# Fitting a minibinder to an acyl-CoA thioesterase

The surface this binder covers, on an acyl-CoA thioesterase from Rhodospirillales, combines a stretch of β-strand with neighbouring helices and loops. The 92-residue minibinder meets it mainly with its first strand and its helix. All structures and binding outcomes here are computed, not measured.

Target: MAFTIPITIRFQHCDLAGIVFYPRYFEMFNLVVEEWFEKVIGIGFSRLHHKERIGIPQVRMETEFKAMSRLEDVLDFTLSVKRLGDSSLNATIEAVCGNEVRCCTDMTIVCVDLDSGKKQSWPEAIRSKIEIN

Starting binder: GNKIRMEAEKRKGGAVIARALWFNDKGNLVARIEIERKKKGEEDFYKRKLKPVFKFEDFSEEEAEELLERFEAFFREIADYFIEQFVRFFFN

Predicted starting complex, target first:
Amino acid sequence: MAFTIPITIRFQHCDLAGIVFYPRYFEMFNLVVEEWFEKVIGIGFSRLHHKERIGIPQVRMETEFKAMSRLEDVLDFTLSVKRLGDSSLNATIEAVCGNEVRCCTDMTIVCVDLDSGKKQSWPEAIRSKIEIN
Amino acid sequence: GNKIRMEAEKRKGGAVIARALWFNDKGNLVARIEIERKKKGEEDFYKRKLKPVFKFEDFSEEEAEELLERFEAFFREIADYFIEQFVRFFFN
């Protein structure tokens, strides 16, 4: 199942011409993943990082910038899980304004124990939430 | 459309290598950044290398200089993003 949030492009996202500066998309992708964890997985990043001591770094991304986005555009960002591994997750995020795809990314996230810094299997509570997604 | 491919990995000895590759609308690689985080004793340090990979025959001297400055600023922000999102989680 896909997860969608709208983000309104504001001045902070743009260059002086009012066009979204590419690094701001990566920050917006981060927000989408964070919202997805809170709203769908049921564990916000504060609890995930500080109580559960789990990190979920992105270790691979391939992003295509298909069309310019402008100040005050409303972009619908849709996250879709493509594959769930033992300690990894492949997902896509597609940012759409109206009927036009503006940007899309394919990413790999890994599950990390923050105390050891080592990859680990997804805890079953998290894994089961991803699977019924 | 322009494509940016980014990846990071942990090497033997705990070093983290992150890289970003920028492909233009025509599919040509035009820039690359590599970031290596190393540990020496208790201190971390970051080695950053931005390498533009493009030809200037289609640009005026002024355009080429402006493009290089924008590339450096852009990839510096991407490097900061990788440090925040990847490197912080792999060194404790």
């Amino acid at each position: 199942m896909a997860f969608t949030i709208p983000i309104t492009i504001r001045f902070q996202h743009c260059d002086l011409a009012g066009i979204v500066f590419y690094p701001r998309y990566f920050e917006m992708f981060n927000l989408v993943v964070e919202e997805w964890f809170e709203k769908v997985i049921g564990i916000g990043f504060s609890r995930l990082h500080h109580k559960e001591r789990i990190g979920i770094p992105q270790v691979r991304m391939e992003t295509e910038f298909k069309a310019m986005s402008r100040l005050e555009d409303v972009l619908d960002f849709t996250l879709s899980v493509k594959r769930l591994g033992d300690s990894s997750l492949n997902a896509t995020i597609e940012a759409v304004c109206g009927n036009e795809v503006r940007c899309c990314t394919d990413m790999t996230i890994v599950c990390v124990d923050l105390d050891s810094g080592k990859k680990q299997s997804w805890p079953e509570a998290i894994r089961s939430k991803i699977e019924i997604n | 459309g322009n494509k940016i491919r980014m990846e990071a990995e942990k090497r033997k000895g705990g070093a983290v290598i992150a890289r970003a590759l920028w492909f233009n609308d025509k599919g040509n690689l035009v820039a690359r950044i590599e970031i290596e985080r190393k540990k020496k004793g208790e201190e971390d340090f970051y080695k950053r290398k931005l390498k533009p990979v493009f030809k200037f025959e289609d640009f005026s001297e002024e355009e080429a200089e402006e493009l290089l400055e924008r590339f450096e600023a852009f990839f510096r922000e991407i490097a900061d993003y990788f440090i925040e999102q990847f490197v912080r989680f792999f060194f404790n």

Each variant carries substitutions in the binder and is compared with the working design, the best so far.

## 1. Glu7Leu/Ala8Gly

In the first strand, Glu7 rests against target Arg60, and Ala8 makes a backbone hydrogen bond with target Val59. What happens when both change?

Result: Predicted binding is about the same, so the starting design stays. Both contacts persist, and the backbone bond needs no side chain.

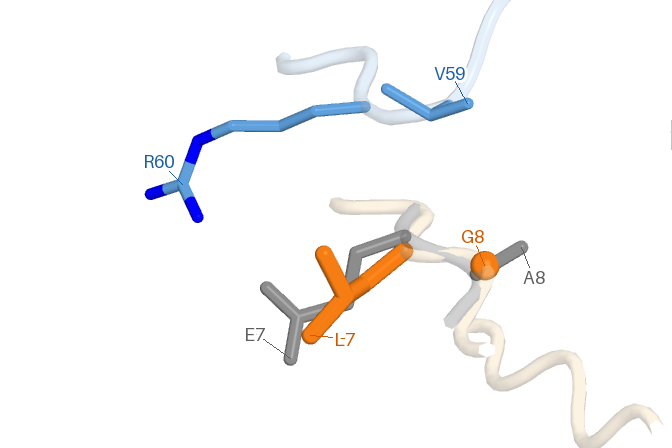
Glu7Leu/Ala8Gly near target Val59 and Arg60, with old side chains gray, new ones orange and target residues blue. Here and below, any dashes link polar atoms that lie close in one sampled model; only those that persist from model to model count as bonds in the text.

## 2. Ala8Ile/Phe89Ile

Ala8 pairs with target Val59, while Phe89, in the helix, touches target His49, Gly55, Pro57 and Leu114. How does isoleucine fare at both?

Result: The pair makes little predicted difference and is dropped. Ile8 keeps the backbone bond and Ile89 retains only Pro57 and Leu114, suggesting that phenylalanine's wider reach is dispensable.

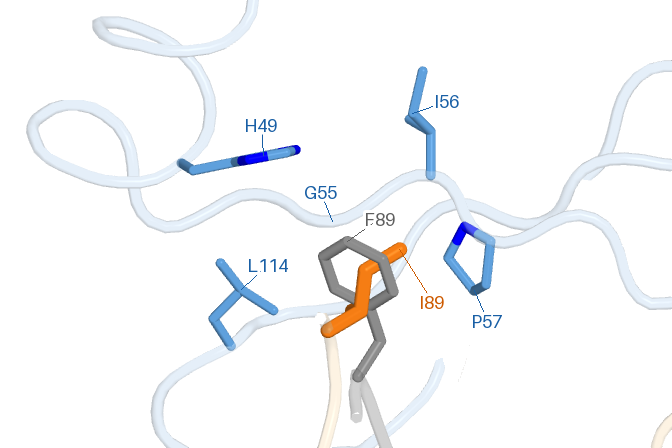
Phe89Ile with target His49, Gly55, Pro57 and Leu114.

## 3. Phe90Ile

Phe90, just past the helix, lies against target Pro57 and Val112. What does exchanging its ring for a branched chain do?

Result: Binding is predicted to hold steady, and Phe90 stays. Ile90 only grazes target Pro57, Val112 and Gly117, so close packing here may add little.

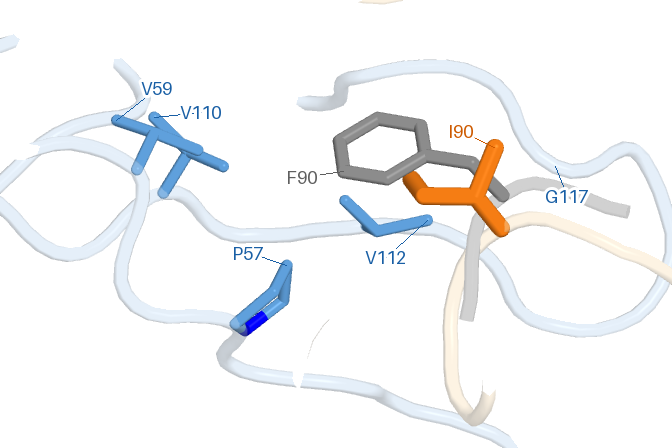
Phe90Ile with target Pro57, Val112 and Gly117.

## 4. Phe89His

Phe89 contacts target His49, Gly55, Pro57 and Leu114. How does a smaller, polar ring compare?

Result: This is predicted to strengthen binding and becomes the working design. His89 sits against target Gly55, Ile56 and Pro57. A ring capable of hydrogen bonding may suit this loop's exposed backbone.

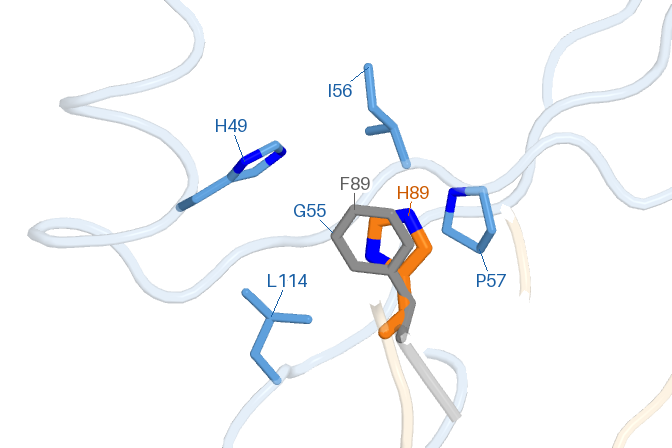
Phe89His with target Gly55, Ile56 and Pro57.

## 5. Arg5Asp

Arg5, in the first strand, forms a salt bridge with target Glu62 but lies near the positive target Arg60. What follows from reversing its charge?

Result: The reversal is predicted to weaken binding and is discarded. Asp5 still touches Glu62, probably trading attraction for repulsion.

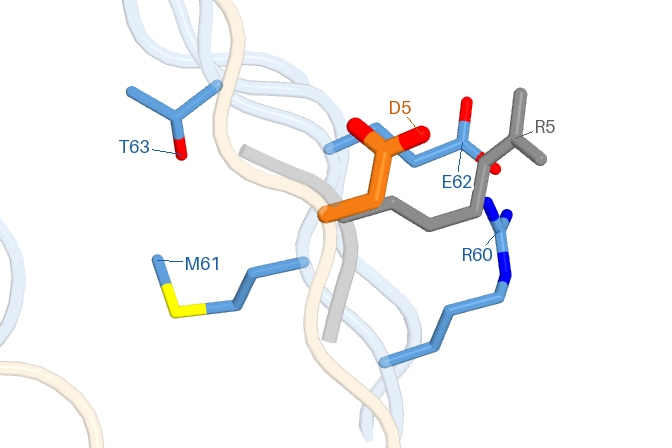
Arg5Asp with target Arg60 and Glu62.

## 6. Phe82Gln

From the helix, Phe82 leans on target Gln58, Val59 and Met61. What does an amide do here?

Result: Predicted binding weakens, so Phe82 remains. Gln82 hydrogen-bonds to the Gln58 backbone, but the ring's packing is gone and binder Met6 loses side-chain contact with Met61. One polar bond apparently cannot replace that nonpolar bulk.

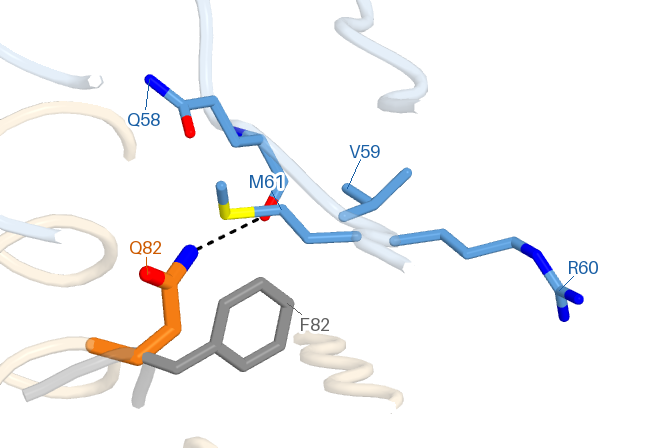
Phe82Gln with target Gln58, Val59 and Met61.

## 7. Asn2Glu

Asn2 opens the first strand with a backbone hydrogen bond to target Phe65. How does a longer, acidic side chain fare?

Result: Glu2 is predicted to strengthen binding and joins His89 in the working design. It keeps the backbone bond while touching and hydrogen-bonding to target Tyr22, plausibly securing this end of the strand. Binder Gln85 also gains a hydrogen bond to target Asn30.

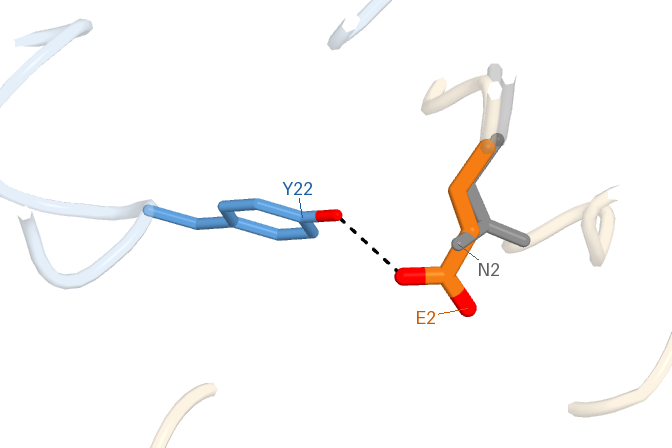
Asn2Glu with target Tyr22.

## 8. Phe82Gln with Glu2 present

Phe82 now only brushes target Gln58. What does glutamine do in this setting?

Result: Again the substitution is predicted to weaken binding and is dropped. Gln82 finds no lasting target contact. With so little direct contact to lose, the ring may also matter for supporting the binder's own fold.

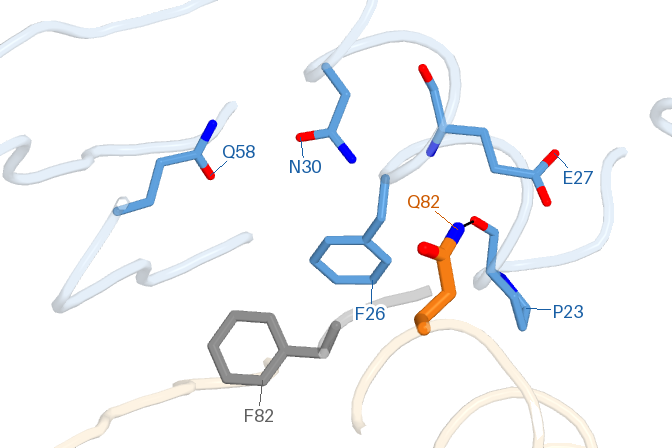
Phe82Gln with target Phe26, Asn30 and Gln58.

## 9. Trp22Leu

Binder Trp22, in the second strand, packs against target Tyr22. How does leucine compare?

Result: It is predicted to weaken binding sharply, so tryptophan stays. Leu22 makes no stable target contact, and binder Glu2 stops packing against the tyrosine. The large indole probably supplies reach that leucine lacks.

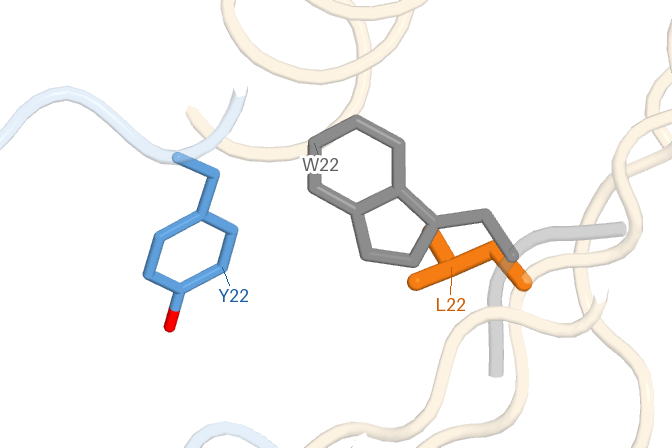
Binder Trp22Leu with target Tyr22.

## 10. Phe90Tyr

Phe90 currently touches target Pro57. What does adding a hydroxyl do?

Result: The model predicts weaker binding, and Phe90 is kept. Tyr90 touches target Pro57 and Val112, while binder Phe74 loses target Phe26. Since isoleucine is tolerated, the hydroxyl may be ill-suited to this nonpolar patch.

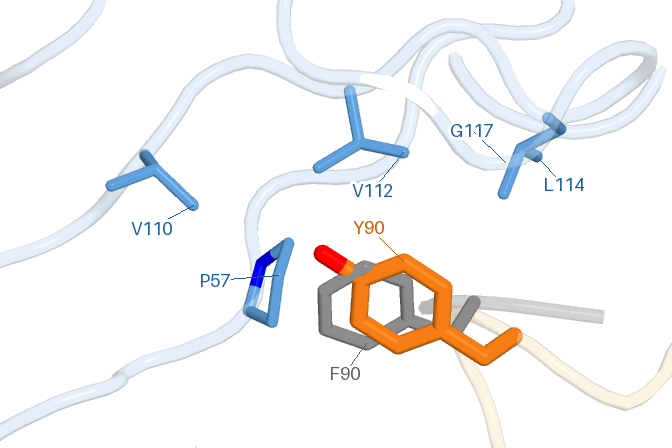
Phe90Tyr with target Pro57 and Val112.

## 11. Glu77Ile/Phe86Ile

In the helix, Glu77 touches target Phe21 and Pro23 and forms a salt bridge with target Arg24. Phe86 contacts target Gln58 and Val59. What if both become isoleucine?

Result: Together they are predicted to weaken binding and are set aside. Ile77 keeps only Pro23, and Ile86 only Gln58. The lost salt bridge or the reduced packing could be responsible.

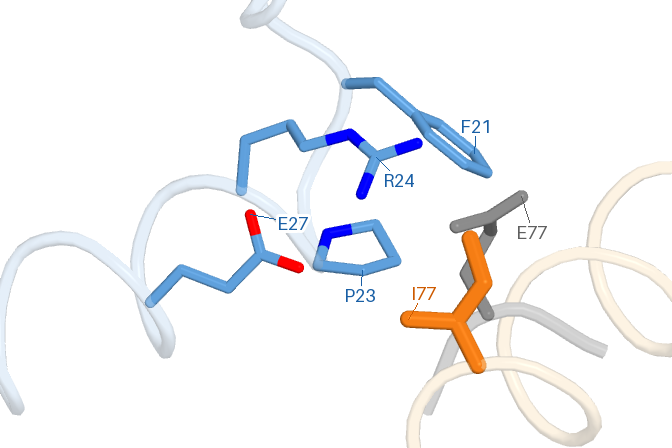
Glu77Ile with target Phe21, Pro23 and Arg24.

## 12. Ile4Asn

Ile4, in the first strand, nestles against target Phe26 and Phe65 and pairs its backbone with target Thr63. How does asparagine fare?

Result: Predicted binding weakens greatly, and Ile4 stays. The binder adopts a different pose, with no persistent target contact from Asn4. An amide is likely a poor partner for these aromatic rings.

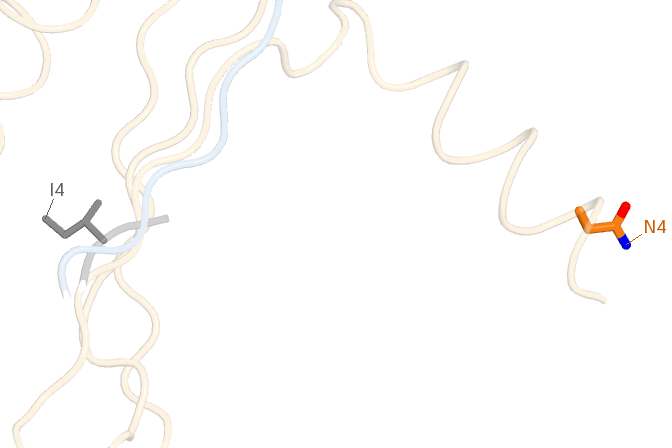
Ile4Asn, with the old binder laid onto the new pose and no target residue near enough to draw.

## 13. Met6Ile/Arg88Leu

Met6, in the first strand, touches target Phe26 and Met61 and pairs with the Met61 backbone. Arg88, in the helix, has no regular target contact. What do two branched, nonpolar replacements do?

Result: Binding is predicted to be essentially unchanged, and neither is adopted. Ile6 keeps Phe26 and the backbone bond, which seems sufficient. Leu88 likewise makes no lasting contact.

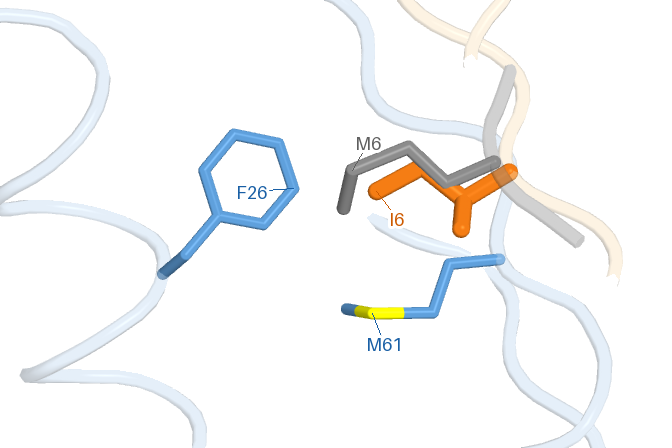
Met6Ile with target Phe26 and Met61.

## 14. Met6Lys

Met6 lies against target Phe26 and Met61. What happens with a similarly long but charged chain?

Result: Lysine is predicted to weaken binding severely and is rejected. The pose shifts, Lys6 and Glu2 lose their target contacts, and binder Ile17 and Arg19 pair with Met61 instead. Burying a charge here is probably too costly.

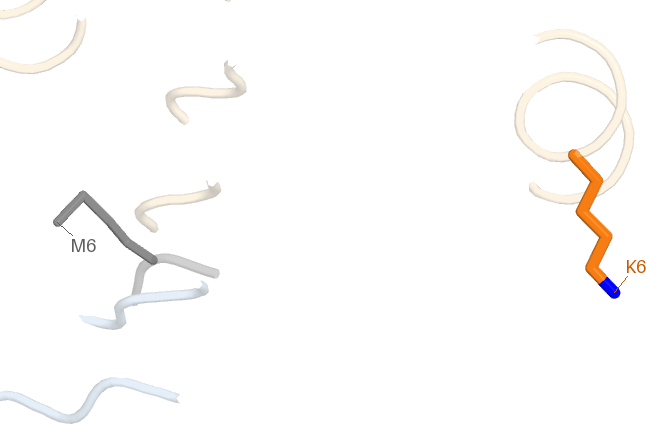
Met6Lys, with the old binder laid onto the new pose and no target residue near enough to draw.

## 15. Arg5Pro/Gln85Ala

Arg5 forms a salt bridge with target Glu62, and Gln85, in the helix, hydrogen-bonds to target Asn30. How do proline and alanine compare?

Result: Much weaker binding is predicted, with no reliable pose, and the pair is discarded. Proline lacks a backbone NH and may distort the strand, though losing Gln85 could also contribute.

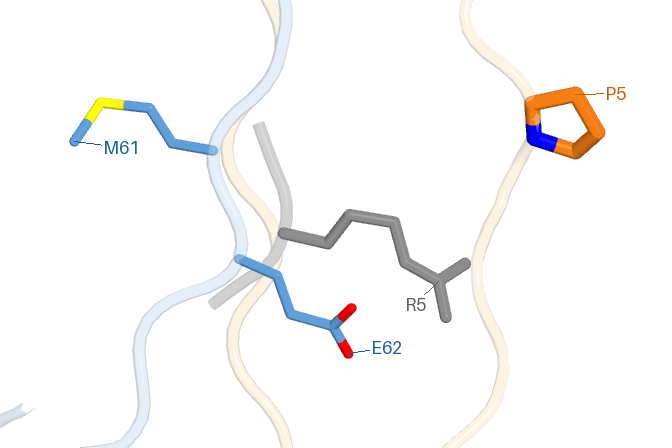
Arg5Pro, laid onto the earlier design's pose, with target Met61 and Glu62.

## 16. Arg5Leu/Ala8Leu

Arg5 bridges to target Glu62, and Ala8 pairs with the backbone of target Val59. What does leucine do at both positions?

Result: The pair is predicted to strengthen binding and enters the working design. Leu5 lies against target Arg60 and Glu62, while Leu8 keeps its backbone bond and adds packing against Val59. Nonpolar contact may outweigh the lost salt bridge, but neither substitution can be credited alone.

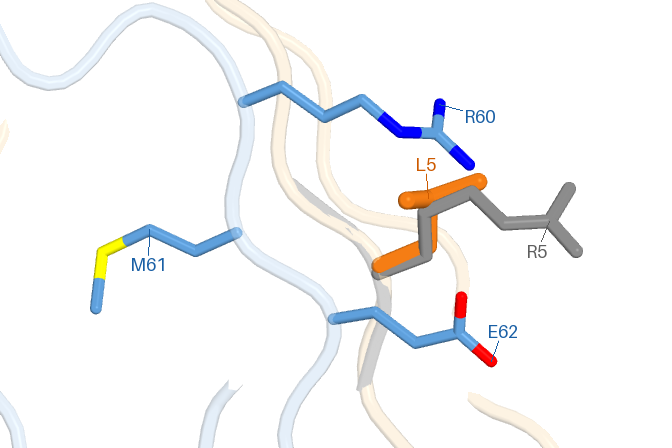
Arg5Leu with target Arg60 and Glu62.

## 17. Phe74Ile

Phe74, in the helix, meets target Tyr22, Pro23 and Phe26. How does isoleucine fare among these rings?

Result: It is predicted to weaken binding markedly, so Phe74 stays. Ile74 touches target Phe21, Tyr22 and Pro23 but not Phe26. It probably fills this aromatic cluster less well.

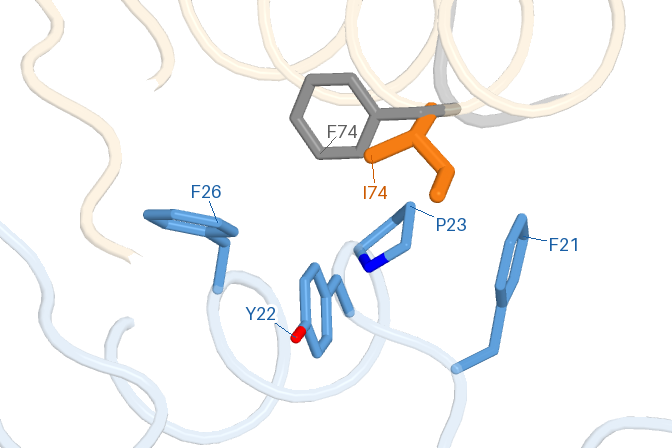
Phe74Ile with target Phe21, Tyr22, Pro23 and Phe26.

## The final design

Variant 16 is the best overall, carrying Asn2Glu/Arg5Leu/Ala8Leu/Phe89His. It is predicted to bind far more strongly than the start, with a confidently modelled interface.

Final binder: GEKILMELEKRKGGAVIARALWFNDKGNLVARIEIERKKKGEEDFYKRKLKPVFKFEDFSEEEAEELLERFEAFFREIADYFIEQFVRHFFN

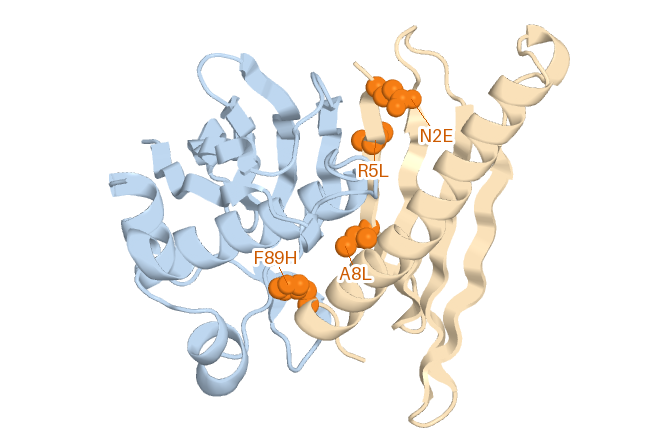
The final complex, with the target pale blue, the binder pale orange and side chains that differ from the start as orange spheres.

## What this target wants

The predictions favor a binder strand whose positions 2, 4, 6 and 8 pair with the backbone of target Phe65, Thr63, Met61 and Val59. They favor nonpolar side chains at 4 and 6 against target Phe26 and Phe65, glutamate at 2 reaching target Tyr22, and leucines together at 5 and 8.

Beyond that strand, they favor keeping the binder's aromatic Trp22, Phe74 and Phe82, and Glu77 with Phe86. Histidine suits position 89, where it finally hydrogen-bonds to the backbone of target Ile56, and position 90 accepts phenylalanine or isoleucine.

They disfavor asparagine at 4, lysine at 6, aspartate and probably proline at 5, tyrosine at 90, and replacing the rings at binder positions 22, 74 or 82 with smaller side chains.